# Fitting a helical minibinder to a copper chaperone

How does a small protein grip a surface that offers sulfur, aromatic rings and charge side by side? Burying the nonpolar groups can pay, but any polar group stripped of water needs a new partner. This is the problem posed by our target, a copper chaperone from Chitinophagaceae, whose sequence here may represent one domain.

Target: MKKLFVIIALFFSTFAQAQVSKVTLQASGLTCSMCSNSINKALQTLPFVDKVMANIKTSSFDVSFKPGAAVNFDQLKKKVEDAGFFVANLTATANFNNMIVKKDEHYNVGGMNIHFLNANGQVLSGEQTFQVVDKGYVSAKAFKKSQLLTKMECYKTGVAGSCCSKEGLSAGSRIFHVTI

Starting binder, 76 residues: PNEDIYLIQLEALYKETFALLSEDDKKFLKKFFKNTKKMIKKYRRIGKKEGIPRNDVRQAKIQLILNSKTVIKDLQ

Predicted complex (target, then binder):
């Protein structure tokens, strides 16, 4: 009885927050089919990835995820870099169930800690898209510009520190910073 | 154009820029440049195995080199 309640509670918690269904990942200026195929194959090796569809005109990849899978943006970025390229843009699509997002708070989205830099207490419902603006996901110029949206140190470091201890996040936990 | 010329130019830009970077950026660039060279070798092997025309393989190698040049310039 107690074990069954724990299993059910964990299952509901996973479905009740937010799930990332896909990303559009833009790699640096691809015009080469061999280069595009290299990235496509690398992304498909990730266990949470369902399908990868390249778009040659936009130098981008539409990556869908397995339902309910925990997603990791850094693993996507690593595959692109291991293939010899870099992420120029990463835009994620997630399904939200009436999630209130507040300034300088962190939320679990797709198994990742997410900080919405431009949150102002709005309610997120249904499918919403957001852009990852962490170091290494945008140009150095764009990263510097986005720093004006927050004073929290976790944006510069990409991990939880003293600025995040109030939320019970353990030090060193990865935090992704996004705009919506 | 011959990819050897592009690689020589990239190596010169790498050496010139590396000394001016922060320690974190040096670590990143060193890893990225090493991987670029590995991928150039890998593209040669893939091209032979899959029968990809030599010109297409050469252009793919050049794209890897130009991408690395973009990364170095972004760090400057």
């Amino acid at each position: 009885m107690k074990k069954l309640f724990v299993i059910i509670a964990l299952f509901f918690s996973t479905f009740a927050q937010a799930q990332v269904s896909k990303v559009t990942l833009q790699a640096s200026g691809l015009t080469c089919s061999m280069c595009s195929n290299s990235i496509n194959k690398a992304l498909q090796t990730l266990p949470f990835v369902d399908k990868v569809m390249a778009n040659i005109k936009t130098s981008s990849f539409d990556v869908s995820f397995k339902p309910g899978a925990a997603v990791n943006f850094d693993q996507l970025k690593k595959k692109v870099e291991d293939a010899g390229f870099f992420v120029a843009n990463l835009t994620a699509t997630a399904n939200f169930n009436n999630m209130i997002v507040k300034k300088d708070e962190h939320y679990n989205v797709g198994g990742m800690n997410i900080h919405f830099l431009n949150a102002n207490g709005q309610v997120l419902s249904g499918e919403q898209t957001f852009q990852v603006v962490d170091k290494g996901y945008v140009s150095a110029k764009a990263f510097k510009k986005s720093q004006l949206l927050t004073k929290m140190e976790c944006y510069k470091t990409g991990v939880a520190g003293s600025c995040c201890s109030k939320e019970g996040l353990s030090a060193g936990s990865r935090i992704f910073h996004v705009t919506i | 154009p011959n990819e050897d010329i592009y690689l020589i130019q990239l190596e010169a830009l790498y050496k010139e820029t590396f000394a001016l970077l922060s320690e974190d950026d040096k670590k990143f660039l060193k890893k990225f440049f090493k991987n670029t060279k590995k991928m150039i070798k890998k593209y040669r092997r893939i091209g032979k195995k899959e029968g990809i025309p030599r010109n297409d393989v050469r252009q793919a190698k050049i794209q890897l080199i130009l991408n690395s040049k973009t990364v170095i310039k972004d760090l400057q």

The structures and the effects of all mutations are inferred from computational prediction, not measured.

The binder's second and third helices face three neighbouring target patches: sulfur-rich Cys32, Met34 and Cys35; acidic Glu81 and Asp82; and a loop carrying Gly84, Phe85 and Phe86. All mutations are in the binder. Each design is built from and compared with the incumbent, the best so far, and its mutations carry forward only if it ranks higher.

## 1. Design one

What do p.Tyr43His in helix 2 and p.Asp74Ser in helix 3 do?

Prediction: The design ranks lower. His43 keeps tyrosine's contacts with target Met34 and Cys35 and hydrogen-bonds to Ser38, but offers a smaller ring. Ser74 loses aspartate's hydrogen bond to the target's Ala140 backbone. Either change could outweigh the contacts gained elsewhere.

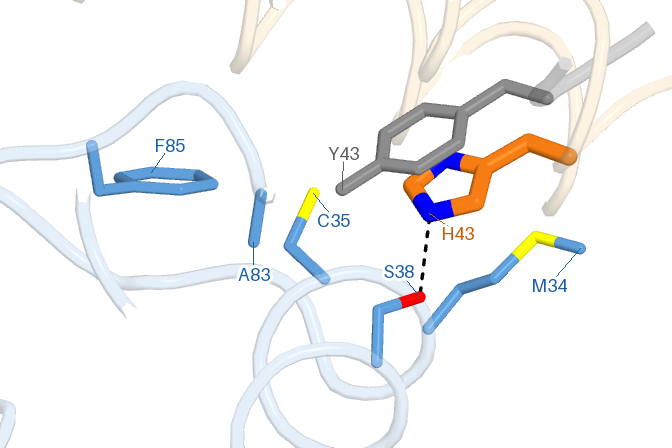
p.Tyr43His near target Met34, Cys35 and Ser38, with the old side chain gray, the new one orange and target residues blue. Dashes in these pictures mark polar contacts in a single prediction; the discussion ignores those that don't recur across predictions.

## 2. Design two

How do p.Ile46Asn and p.Leu64Gln fare?

Prediction: Together they are strongly deleterious. Ile46 rests against target Met34, and Leu64 against Gly84 and Phe85. Amides probably suit these nonpolar contacts poorly, though the variant cannot be placed reliably on the target.

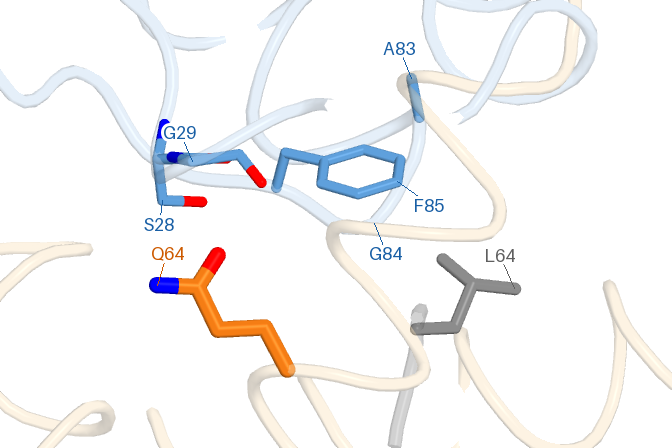
p.Leu64Gln near target Gly84 and Phe85, overlaid on the incumbent's pose.

## 3. Design three

What follows from p.Pro1Tyr, p.Tyr43Leu and p.Asn67Glu?

Prediction: Modelled affinity falls sharply, and the binding geometry becomes uncertain. Pro1 has no stable target contact, making the others likelier causes. Leucine removes the ring beside target Met34, while glutamate puts a charge where Asn67 hydrogen-bonds to target Ser28 and touches Phe85.

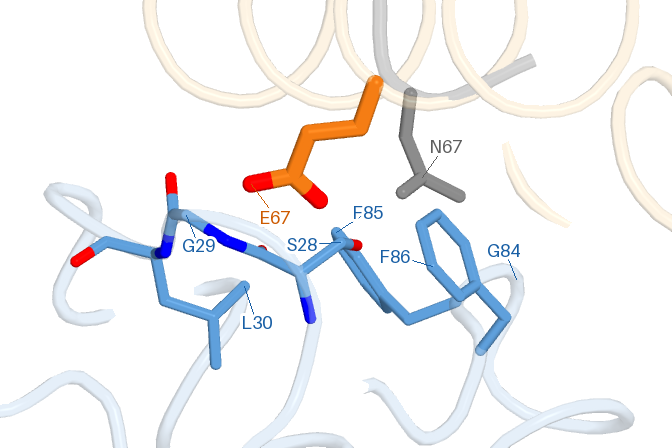
p.Asn67Glu near target Ser28 and Phe85, overlaid on the incumbent's pose.

## 4. Design four

What about p.Tyr43Phe, p.Ala60Met and p.Val71Leu?

Prediction: This design ranks far lower, with no dependable placement. Phe43 retains the ring but lacks the hydroxyl. The other mutations enlarge side chains already touching target Met34 and Phe86, respectively, so crowding is another possible cause.

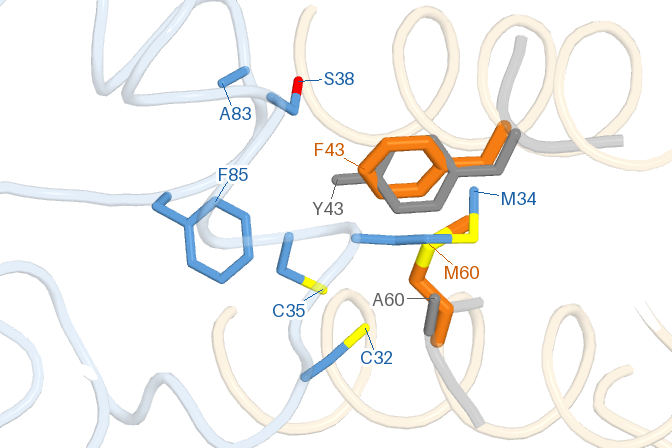
p.Tyr43Phe and p.Ala60Met near target Met34, Cys35 and Ser38.

## 5. Design five

How does the binder respond to p.Met39Gln, p.Tyr43Leu and p.Leu64Met?

Prediction: The combination is very damaging, leaving its orientation unresolved. Glutamine adds polarity where Met39 meets target Ala83, position 43 loses its ring, and flexible methionine replaces branched leucine beside target Phe85. Their effects cannot be separated.

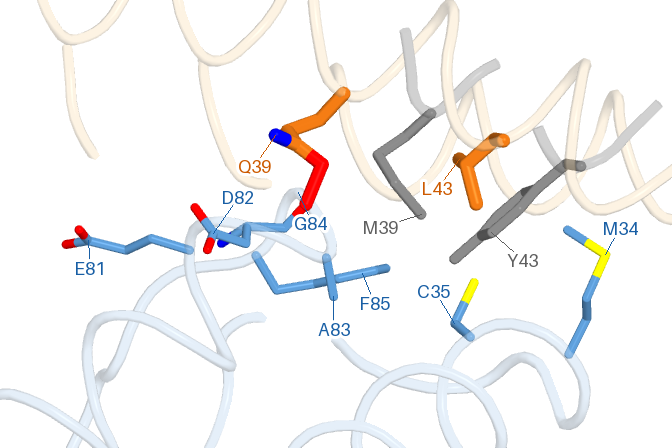
p.Met39Gln and p.Tyr43Leu near target Met34, Cys35 and Ala83.

## 6. Design six

What happens with p.Met39Val and the loop mutation p.Ile52Thr?

Prediction: The result is inferior to the incumbent. Val39 still reaches target Ala83, but smaller, more polar Thr52 lets go of Met34. Binder Ile46 and Ala60 also lose that methionine while Val57 picks it up, suggesting a rearranged, less complete nonpolar cover.

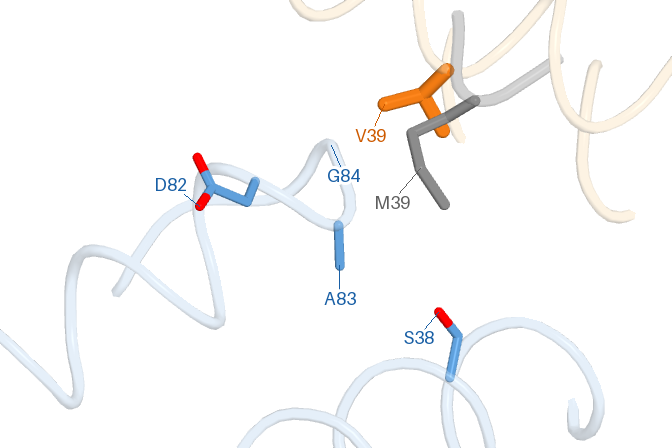
p.Met39Val near target Asp82 and Ala83.

## 7. Design seven

Where do p.Tyr43Trp, p.Gly47Leu and p.Asp74Gln leave the binder?

Prediction: It ranks much lower, without a trustworthy bound arrangement. Gly47 only grazes target Met34, but enlarging it alongside residue 43 may overfill that region. Gln74 also replaces the carboxylate near the target's Ala140 backbone.

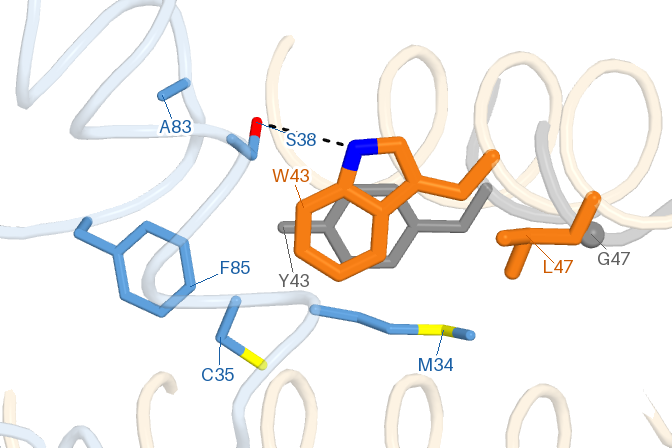
p.Tyr43Trp and p.Gly47Leu near target Met34 and Cys35.

## 8. Design eight

What is the effect of p.Tyr43Asn, p.Thr70Lys and p.Asp74Val?

Prediction: Computed affinity drops steeply, and the docking is unclear. Asparagine offers target Met34 less surface than tyrosine, lysine brings charge toward Phe86, and valine's side chain cannot hydrogen-bond to Ala140. Any could contribute.

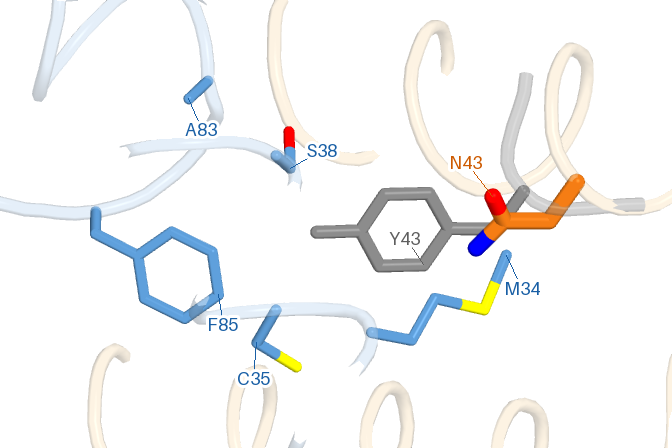
p.Tyr43Asn near target Met34, Cys35 and Ser38, overlaid on the incumbent's pose.

## 9. Design nine

How do p.Ile8Arg, p.Lys38Arg and p.Thr70Leu perform?

Prediction: They are beneficial, and this design becomes the incumbent. Where Lys38 had no steady partner, arginine's longer reach supplies a hydrogen bond to the target's Asp82 backbone. That is a plausible source of the gain, since position 8, in helix 1, stays off the interface and Leu70 brushes target Phe86 more lightly than threonine did.

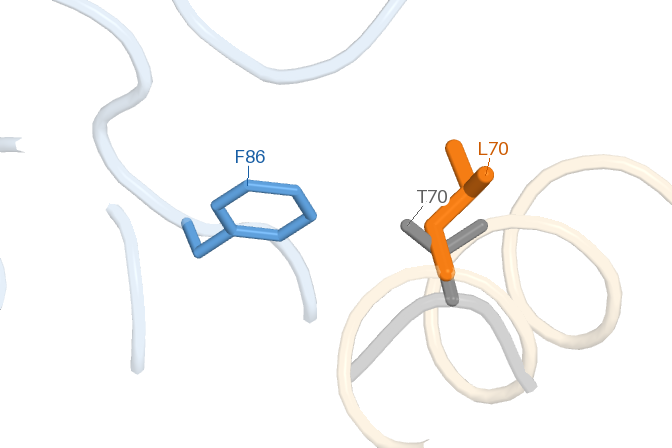
p.Thr70Leu beside target Phe86.

## 10. Design ten

What comes of p.Asn35Leu, p.Tyr43Trp and p.Asn67Ala?

Prediction: The design is markedly inferior, and its position on the target is doubtful. Asn35 hydrogen-bonds to the backbone of target Glu81 and Asp82, and Asn67 to Ser28. Neither replacement side chain can do this, and tryptophan adds bulk beside target Met34.

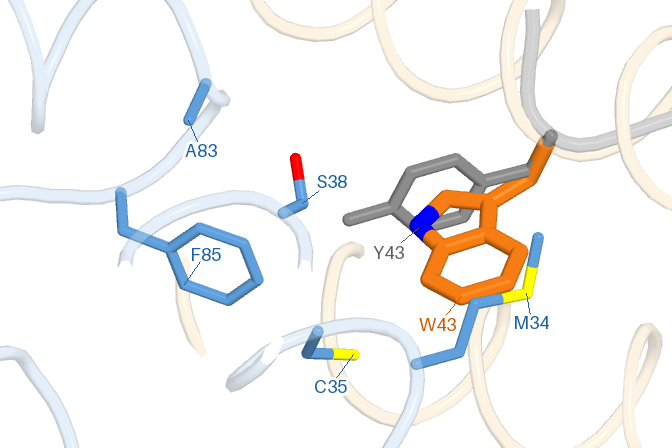
p.Tyr43Trp near target Met34 and Cys35, overlaid on the incumbent's pose.

## 11. Design eleven

What do p.Gln63Asn and p.Val71Lys, both in helix 3, bring?

Prediction: Modelled affinity rises substantially, giving a new incumbent. Shorter Asn63 keeps contact with target Cys35 but gives up hydrogen bonds to Thr31 and the Gly29 backbone. Lys71 touches target Phe86, as valine did. Lysine can lay its hydrocarbon stem against a ring while its charge stays wet, but these contacts do not explain so large a gain.

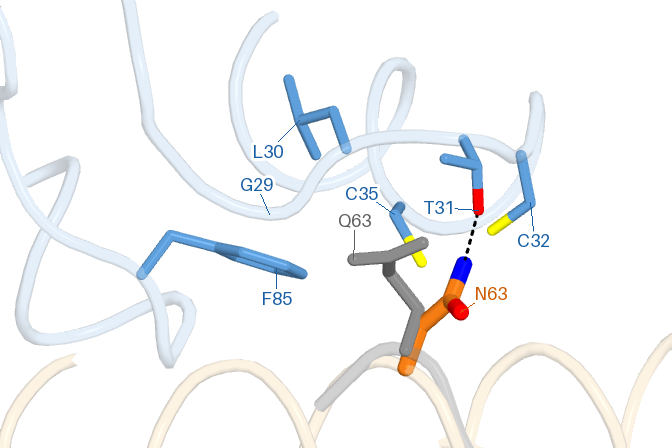
p.Gln63Asn near target Gly29, Thr31 and Cys35.

## 12. Design twelve

How do p.Phe33Val and p.Asn63Phe compare with the incumbent?

Prediction: They rank higher and are carried forward. Phe63 extends asparagine's contact with target Cys35 across Thr31 and Cys32. Aromatic rings pair well with polarizable sulfur, which may explain the advantage, as position 33 has no steady target contact before or after. Binder Lys31 now also lies near target Lys78, a potential repulsion.

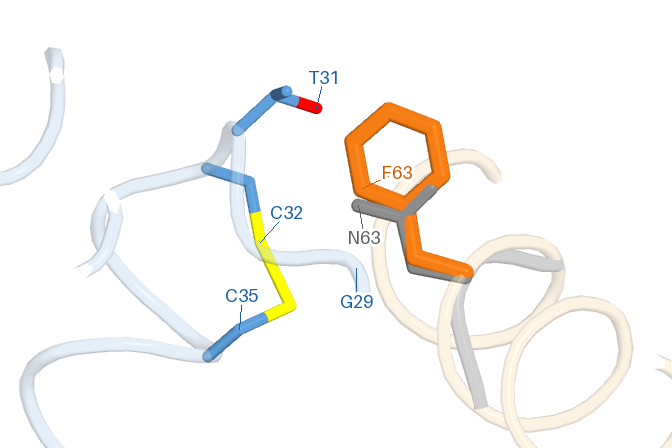
p.Asn63Phe near target Thr31, Cys32 and Cys35.

## 13. Design thirteen

What results from p.Leu64His and p.Asp74Asn?

Prediction: The pair is highly deleterious, yielding no reliable complex. Histidine puts a polar ring where leucine meets target Gly84 and Phe85. Asparagine keeps aspartate's shape but removes its charge beside target Ser139 and Ala140, possibly weakening the backbone hydrogen bond.

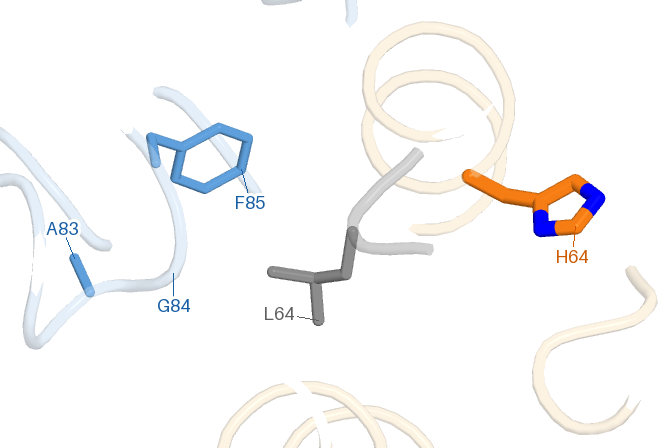
p.Leu64His near target Gly84 and Phe85, overlaid on the incumbent's pose.

## 14. Design fourteen

How does the interface take p.Phe32Leu, p.Phe63Gln and p.Asp74Val?

Prediction: Expected affinity falls a long way. Binder Phe32 spans target Glu81, Gly84, Phe85 and Phe86, whereas leucine reaches only Phe86. Gln63 regains its hydrogen bonds but loses target Cys32, Val74 disengages, and binder Asp25 loses its salt bridge to target Lys135. The restored bonds apparently cannot offset these losses.

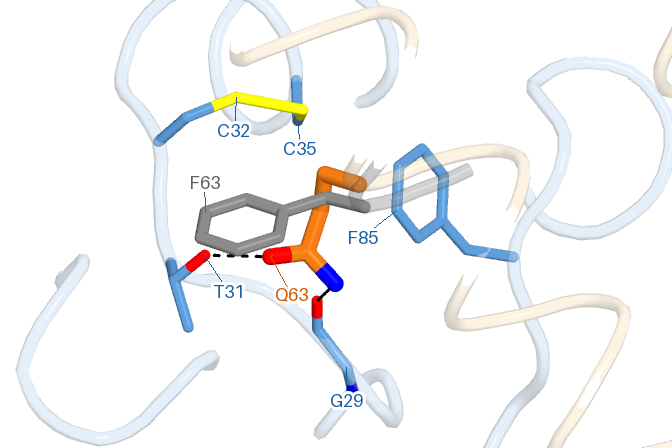
p.Phe63Gln near target Gly29, Thr31, Cys32 and Cys35.

## 15. Design fifteen

What changes with p.Asn35Thr, p.Asn67His and p.Lys71Val?

Prediction: The ranking drops considerably. Shorter Thr35 forfeits the hydrogen bonds to the target's Glu81 and Asp82 backbone. His67 keeps the bond to target Ser28 but loses one that asparagine now makes to the Gly84 backbone. Val71 still touches target Phe86. Lost backbone bonds, and the vanished salt bridge to target Lys135, may account for the decline.

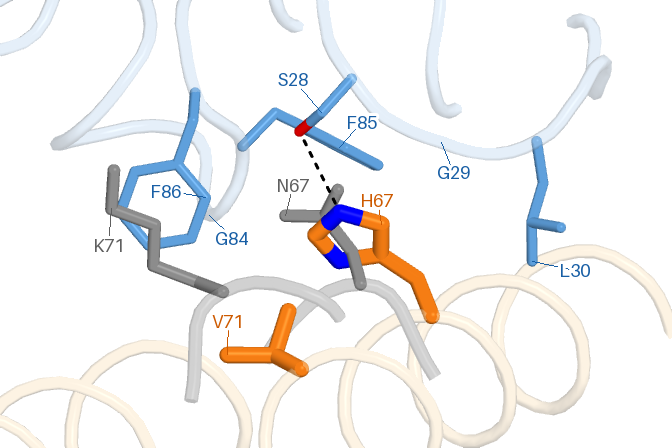
p.Asn67His and p.Lys71Val near target Ser28, Gly84 and Phe86.

## 16. Design sixteen

What do p.Phe28Leu, p.Lys71Val and p.Gln76Leu achieve?

Prediction: They are strongly damaging. Leu28 loses phenylalanine's contact with target Glu81, Val71 stays against Phe86, and terminal residue 76 remains off the interface. Binder Lys31 gains a salt bridge to Glu81, but Asn35 loses its bond to the target's Asp82 backbone. Both reversions to Val71 accompany large declines, hinting that lysine matters without isolating it.

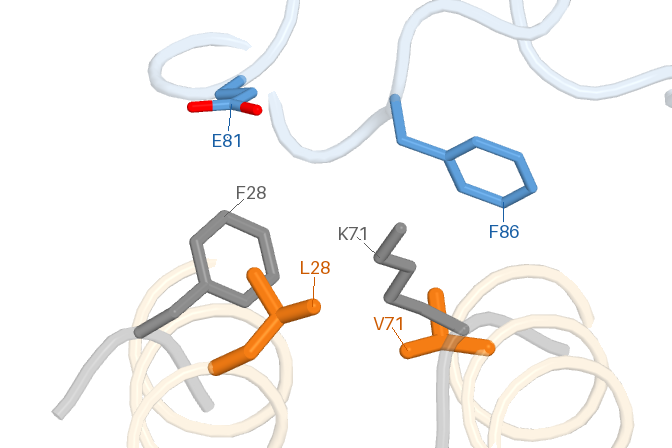
p.Lys71Val and p.Phe28Leu near target Phe86 and Glu81.

## 17. Design seventeen

What happens when helix 2 receives p.Lys31Asp and p.Asn35Glu?

Prediction: This design is inferior. Asp31 removes the like-charge pairing with target Lys78 but finds no partner. Glu35 trades asparagine's backbone hydrogen bonds for a negative charge near target Asp82, probably exchanging one repulsion for a costlier one.

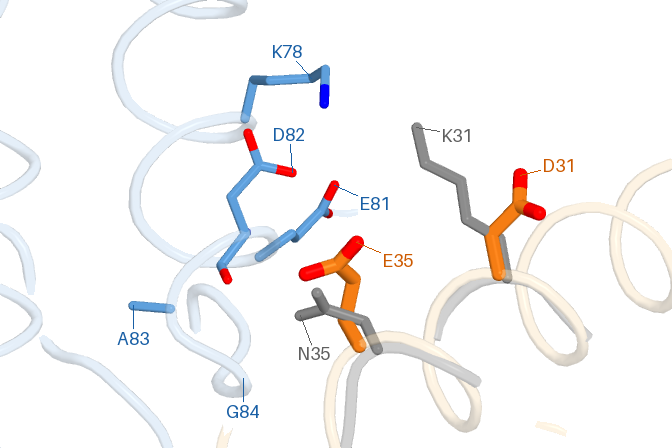
p.Asn35Glu and p.Lys31Asp near target Lys78, Glu81 and Asp82.

## 18. Design eighteen

How do p.Tyr43Gln and p.Ala60Gln fare?

Prediction: They rank far below the incumbent. Gln43 only skims the sulfur-rich patch where tyrosine sat snugly, and Gln60 loses alanine's contact with target Met34. Binder Leu64 also leaves target Gly84. Polar amides seem a poor cover for this patch.

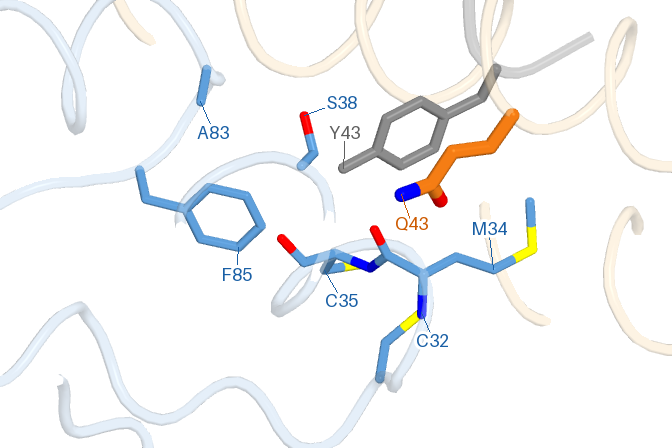
p.Tyr43Gln near target Cys32, Met34 and Cys35.

## What this target wants

Design twelve is the overall best, ranking far above the start with a confidently predicted interface. It carries p.Ile8Arg, p.Phe33Val, p.Lys38Arg, p.Gln63Phe, p.Thr70Leu and p.Val71Lys.

Final binder: PNEDIYLRQLEALYKETFALLSEDDKKFLKKFVKNTKRMIKKYRRIGKKEGIPRNDVRQAKIFLILNSKLKIKDLQ

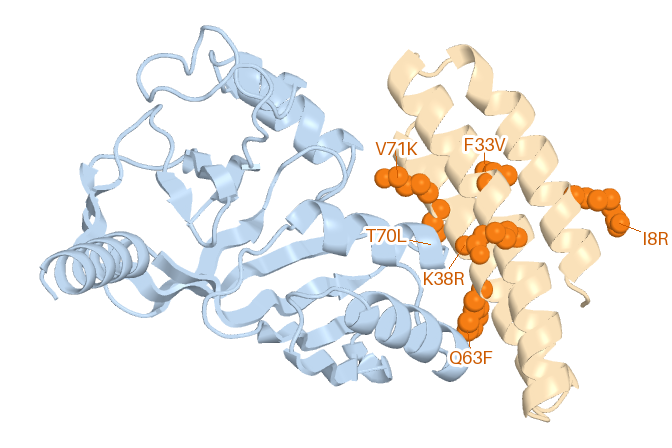
The final complex, with the target pale blue, the binder pale orange and side chains that differ from the start as orange spheres.

Because mutations came in groups, individual preferences remain inferences. Over the target's sulfur-rich patch, the predictions favor aromatic Tyr43 and Phe63, with nonpolar Ile46, Ile52 and small Ala60 around its Met34. Every design replacing Tyr43 ranks lower, even with another ring.

Along the target's stretch from Glu81 to Phe86, they favor aromatic Phe28 and Phe32, nonpolar Met39, Leu64 and Leu70, and long Lys71. Binder Asn35, Arg38, Asn67 and Asp74 supply hydrogen bonds to the target's backbone, while Asp25 pairs with its Lys135.

The predictions argue against polar replacements at binder positions 46, 52, 60 and 64, extra bulk around target Met34, negative charge beside target Asp82, and giving up those backbone hydrogen bonds.